# Binder variants against a wheat 3'-5' exonuclease domain protein

The target is a 3'-5' exonuclease domain-containing protein from wheat (Triticum), or possibly one domain of it.

Target sequence: MAEASWSNSPPSAKHHQGEASGKEPLVVDDDVLVPGQKQDYTVPLMVDIHPKKEKLDVLCTSNPDEADKRIREIRRRLGGMLSRSIGVDVEYTREDKPPQMAAVLQLCVEDLVLVYHISAATKWPKELRPLLREKKLYTFVGFSIGGDKEKLKLSGLEINPDKYVDMQRKWRVPNNGKKWQALAEFAASLIHPSYKEMKQKINKKLDHKLWGDSPLPNNLIEYAAKDAYITYEACKKIEIVKEGLKYWQEANDHWDDPYYWGY

Starting binder: MEKKKVHVIFKVNEDGTVNAVLRVKKGDKERVFRLEDITKEIFINILKDIKGDYEVELSVDSEEEKDIEFKKEILRKVFGLN

Computed backbone of the complex, before any changes:
């Protein structure tokens, strides 16, 4: 059966005859990212995370076919789930060379991670934009996503805004209603307390000027993958907590309802 | 006027996370809620939230040292007991 991905960029075939301002070029191939860049790369890694967890299965790539393979794996994994959340994080190009763009996009479902190196890519994967633009099936979760949304839009990889959720805005600490101020706090609260210190120490040792440079060193690949995993896993854990609290609140709200208690 | 009651049973896992069962009781009826692999911090915050509306009975699932130690921590941090 041929692949049914017709949602891969309709603009590549689009022409129009209306008034041309002289700025609207004839579109030759929308899927080309960086003309003239000749080499892509792929780095598979098994990454340790949290002492009790199995390793993350990380694929860092700028190759469109390798990215599509991992995206299809992610879709297969999601197909077996009731809650189809995808953890998302973005790394940016150098701040001192504006405009700052999305350099790396990370997608995580369970132990599967794609680290897609946008800055090193020469051609869009066929499956990437249809995944990000999906209207119904998936929820993309990030933490403090305002900058990420902007950078992805500028880079041609906008995630459907109706399906892209900011965990910092959506969830609050049980009991006190406070907002988690940082991803490290969110992860420390929900996954393991060591994340509060670990992210600060790791971040100090990384050269964040390299996100635009190819190939990424392994320590940046590991960092990027861990951020997406932390976002995904913390989302899953808080969903469990919030669902549990709803049941407690339901009992409280229906305390005097004999139907609720089965009388 | 009888205060609402909940029985919270927990176990500290080998990795330091907590599994818990919350039994909300009304007369001879109950509803059971389960939490798995949550951090001690979140569990403490959940208990602080629950105690505002419920009288909490707190038990350990086993009598291992880590469970007893954490029970003492909860009694101190949530209920103000030494």

The site follows a target helix that presents V241, L245, W248 and N252, with S189 and L190 near one end and a loop carrying W255 and D256 at the other. The 82-residue minibinder meets it mainly with its strands and first helix. Structures and binding outcomes here are computational estimates, and none has been measured. Each variant is compared with the baseline, the best design so far.

1. K4W changes a lysine on the binder's first strand that hydrogen bonds to target N252 and rests against W255. The predicted loss is large, and the baseline stays. No reliable complex is modelled, so the reason is uncertain: a rigid indole may not fit where a flexible, polar side chain does.

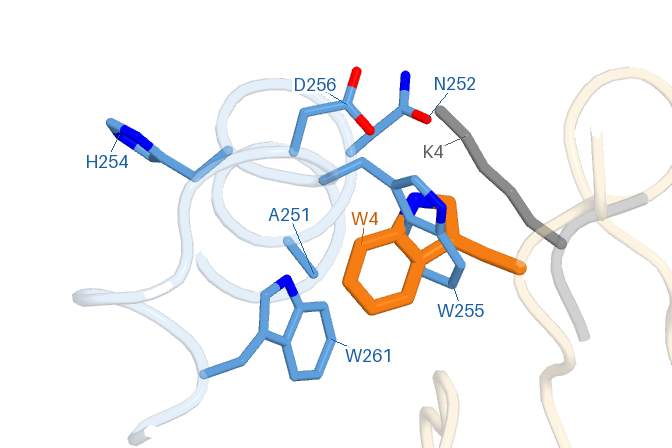
K4W overlaid on the baseline pose near target N252 and W255, with the old side chain gray, the new one orange and target residues blue. These views use one predicted model apiece and draw its polar contacts as dashes; the text goes by what most predictions agree on, which may be fewer bonds.

2. K26V shortens a second-strand lysine that forms a salt bridge with target D256, lies against W255 and W261, and hydrogen bonds to the W255 backbone. The change is predicted to be severely damaging and is dropped. The variant finds no convincing pose, which suggests that the starting interface depends on contacts valine cannot supply.

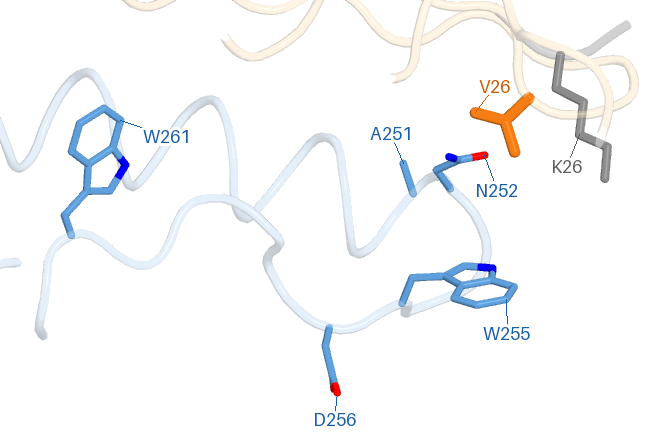
K26V beside target W255, D256 and W261.

3. T39K alters a binder loop threonine that hydrogen bonds to the backbone of target S189 and nestles against S189, L190 and I191. A large predicted loss leaves the baseline in place. The binder cannot be placed with confidence, perhaps because lysine is too long for this close approach and lacks the hydroxyl.

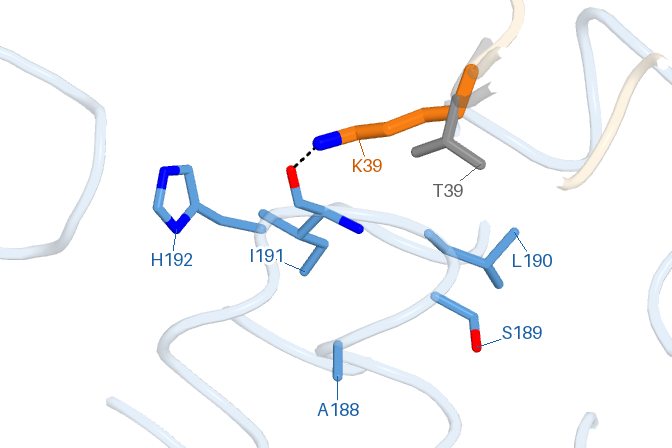
T39K beside target S189, L190 and I191.

4. K26R replaces the binder lysine that pairs with target D256 and touches W255 and W261. This is predicted to be advantageous and becomes the baseline. Arginine keeps all of lysine's partners. Elsewhere, binder D15 reaches target P51, binder R31 meets target Y247, and target L245 trades binder I46 for D49. The broad guanidinium group may suit an aspartate flanked by tryptophans, though the contacts do not settle this.

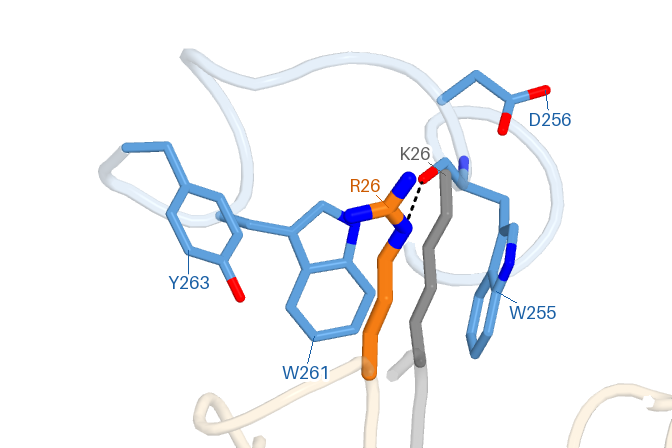
K26R with target W255, D256, W261 and Y263.

5. D49Y changes an aspartate on the binder's first helix that touches target L245 and hydrogen bonds to W248. The change is predicted to be tolerated, with no clear gain, and is not kept. Tyrosine stays against L245 and bonds to target Q249 instead, apparently an even exchange.

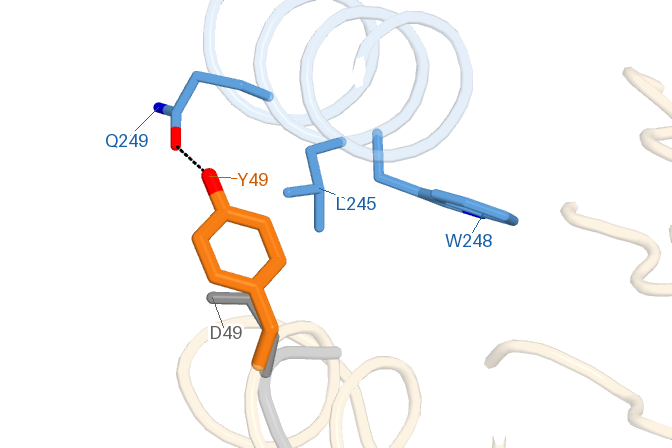
D49Y among target L245, W248 and Q249.

6. K4H, T17Y, I50Y and Y54N come together. Binder K4 contacts target N252 and W255, T17 grazes target I191 and H192, I50 leans on target W248, and Y54 engages both W248 and N252. The set is predicted to be very damaging and is discarded. No dependable pose emerges. Disturbed packing around W248 is plausible, but no single change can be blamed.

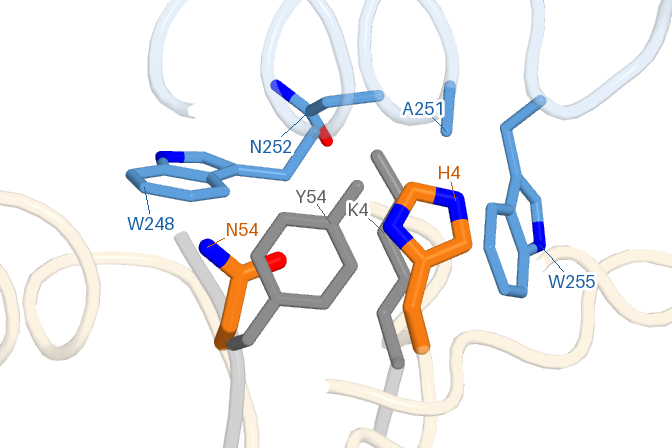
Y54N and K4H overlaid on the baseline pose near target W248, N252 and W255.

7. N45Y replaces an asparagine on the binder's first helix that touches only target P174. The predicted gain is large, and Y45 joins the baseline. The tyrosine lies against target W171, I238 and K242. Its ring probably bridges the loop tryptophan and the helix, burying nonpolar surface that a small amide cannot cover.

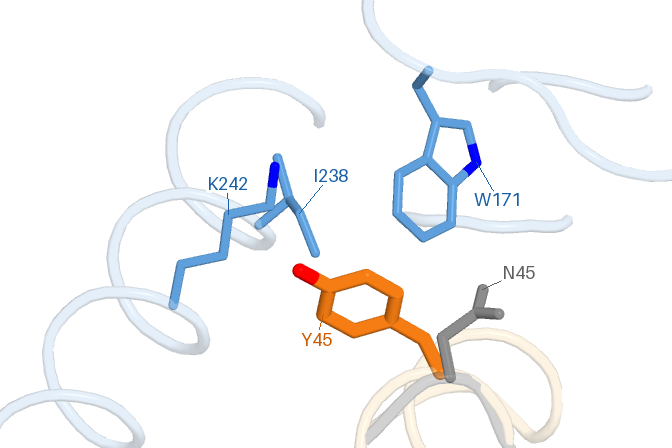
N45Y with target W171, I238 and K242, the earlier binder overlaid on the new pose.

8. This variant combines K4R, R26L, E41Q and D49R. Binder K4 now pairs with target D253 and bonds to the N252 backbone, while R26 contacts target W255 and D256. E41 touches target S189, and D49 touches target L245. The result is a predicted loss, so none is kept. R4, Q41 and R49 retain those partners, whereas L26 meets N252 and W255 without a salt bridge. That lost pairing or the more positive overall charge could contribute, but the effects cannot be separated.

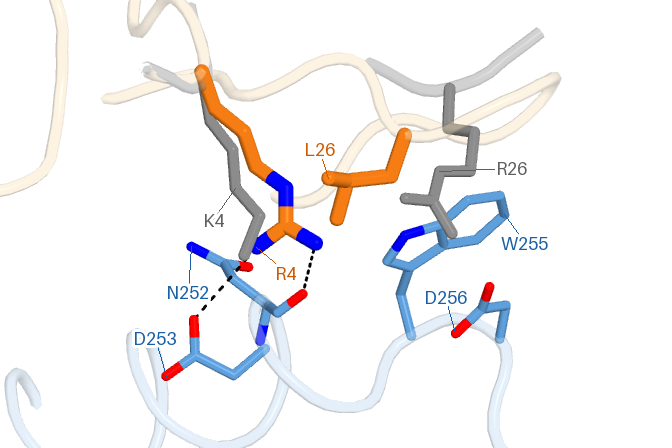
K4R and R26L near target N252, D253, W255 and D256.

9. E41D trims one methylene from the first-helix glutamate resting on target S189. It is predicted to be damaging, and the baseline holds. Aspartate adds a hydrogen bond to S189 and a contact with target P174, and binder I42, Y45 and D49 also gain partners. These added contacts do not explain the loss.

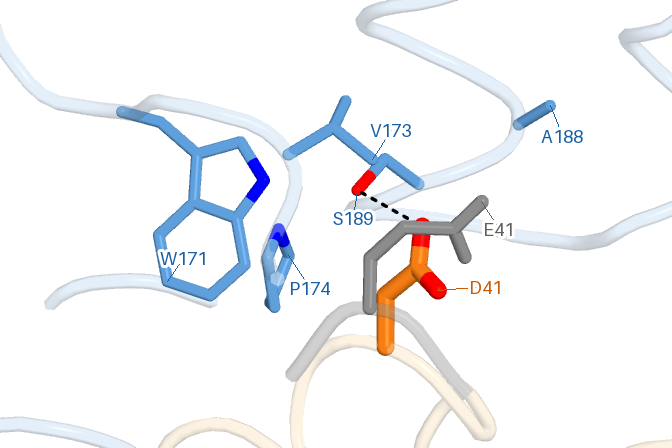
E41D near target P174 and S189.

10. T17I changes a second-strand threonine that only brushes target H192 and P193. A predicted loss follows, and threonine stays. Isoleucine sits more fully against both residues, so the contacts offer no clear cause. A polar group may simply suit this edge of the interface better.

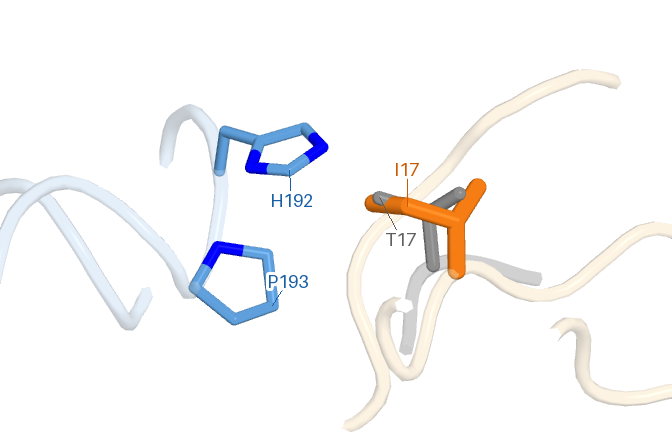
T17I beside target H192 and P193.

11. R31N, F33L, E41D and I46V are made together. On the binder's third strand, R31 contacts target A251 and W255, and F33 covers target G244, L245 and W248. On its first helix, E41 touches target S189, and I46 touches target V241 and L245. The combination is predicted to be advantageous, and all four enter the baseline. N31 hydrogen bonds to target N252 and, through its own backbone, to W248. L33 keeps the phenylalanine's partners, D41 bonds to S189, and V46 retains only L245. The smaller side chains may let the surfaces settle together. Since E41D alone is a predicted loss, the benefit likely comes from the other changes or from the combination.

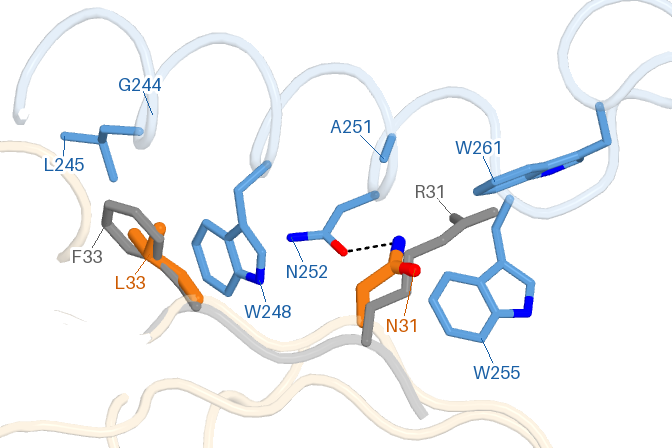
R31N and F33L along target G244, L245, W248, N252 and W255.

12. Y54L replaces a fourth-strand tyrosine that lies across target W248, Q249 and N252 and hydrogen bonds to the last. Predicted binding is essentially unchanged, and the baseline keeps tyrosine. Leucine touches only W248, and binder K4 and V46 lose their packing on target N252 and L245, respectively. Nonpolar contact with W248 may be most of what this position needs.

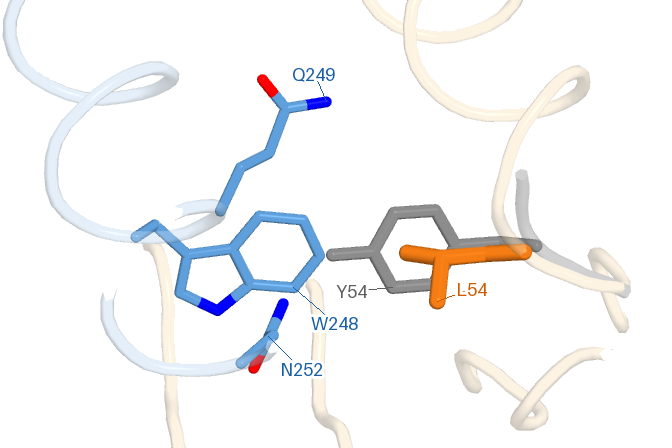
Y54L against target W248, Q249 and N252.

13. R26V, V32T, L33I and Y54H all fall on binder strands. R26 contacts target W255 and D256, V32 skims target W248, L33 covers target G244, L245 and W248, and Y54 spans target W248, Q249 and N252. Together they are predicted to be damaging and are set aside. V26 loses the salt bridge, T32 remains marginal, I33 loses L245, and H54 leaves W248. Thinner packing on the target helix is a possible cause, though no change is isolated.

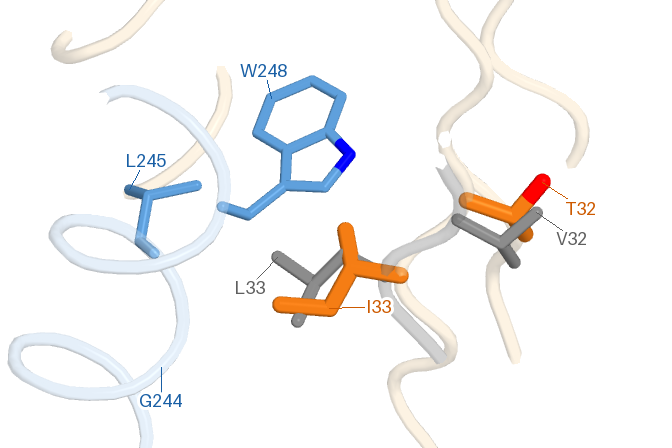
L33I and V32T near target G244, L245 and W248.

14. This variant carries D15I, E30L, N31I and V46F. Binder loop residue D15 hydrogen bonds to target H192, E30 hardly reaches target W255, N31 bonds to target N252 and W248, and V46 touches target L245. The predicted loss is large, and the baseline stands. I15 and L30 make no lasting contact, and I31 loses the bond to N252. F46 adds target V241 and K242, while binder Y45 loses K242 and I42 loses target I238. Missing hydrogen bonds and crowding by the new ring may both matter.

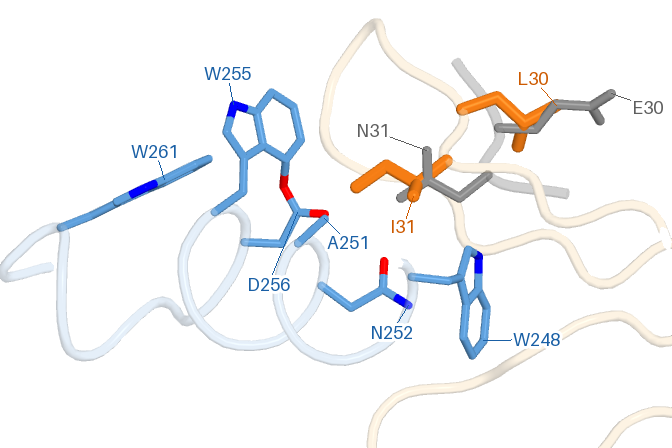
N31I and E30L near target W248, A251, N252 and W255.

15. T39H changes the loop threonine that still bonds to the target S189 backbone and fits against S189, L190 and I191. Histidine is predicted to be strongly damaging and is not adopted. It bonds to the backbones of target A188 and S189 but leaves L190 and I191, and binder D15 loses target H192. As with lysine, the larger side chain probably prevents a close fit.

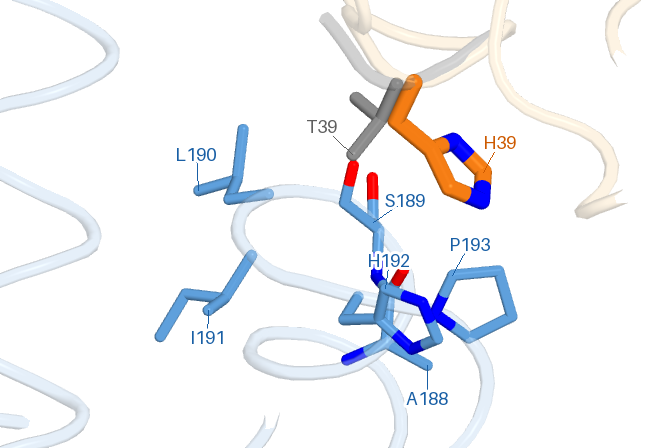
T39H beside target A188, S189, L190, I191 and H192.

16. R26T shortens the binder arginine that rests on target W255 and pairs with D256. The change is predicted to be tolerated, without a gain, so arginine remains. Threonine keeps W255 but gives up the salt bridge. Binder K29 and N31 leave W255, and N31 bonds to the target A251 backbone. The contrast with K26V suggests that the interface now relies less on this position, although threonine's hydroxyl could also matter.

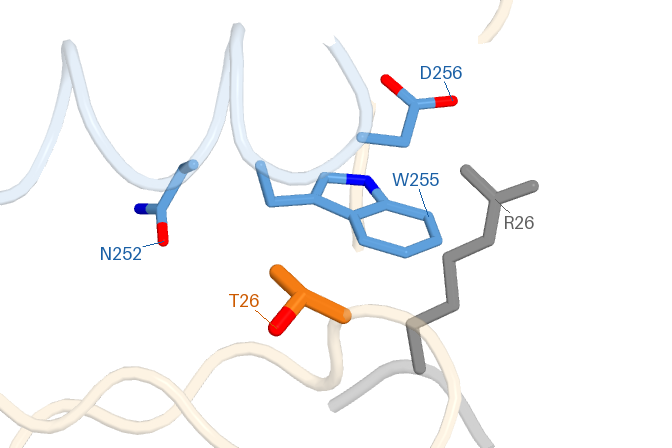
R26T near target N252, W255 and D256.

The best design overall is variant 11, a large predicted gain over the start. It carries K26R, R31N, F33L, E41D, N45Y and I46V.

Final binder: MEKKKVHVIFKVNEDGTVNAVLRVKRGDKENVLRLEDITKDIFIYVLKDIKGDYEVELSVDSEEEKDIEFKKEILRKVFGLN

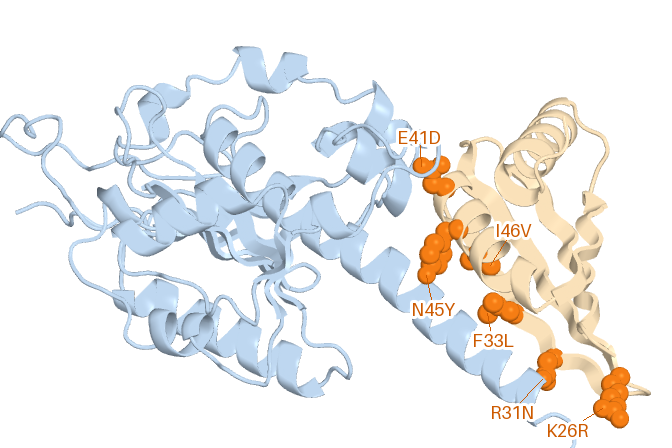
The final complex, with the target pale blue, the binder pale orange and side chains that differ from the start as orange spheres.

The predictions favor a binder that covers the nonpolar face of the target helix. The clearest preference is for tyrosine at binder position 45, against target W171, I238 and K242. Medium or small aliphatic side chains at 33, 42 and 46 continue that surface over target V241, L245 and W248. Position 54 accepts tyrosine or leucine against W248, and 49 accepts aspartate or tyrosine.

Around this core, the predictions favor compact polar residues, above all threonine at 39 against target S189, L190 and I191. Binder D15 and N31 supply hydrogen bonds to target H192 and N252, though neither is tested alone. Arginine is preferred to lysine at 26, beside target W255 and D256, but its salt bridge appears dispensable in the final design.

The changes to avoid, by these predictions, are larger residues at 39, tryptophan at 4, isoleucine at 17, valine at 26 in the starting design, and E41D on its own. Added contacts alone do not ensure stronger predicted binding at this site.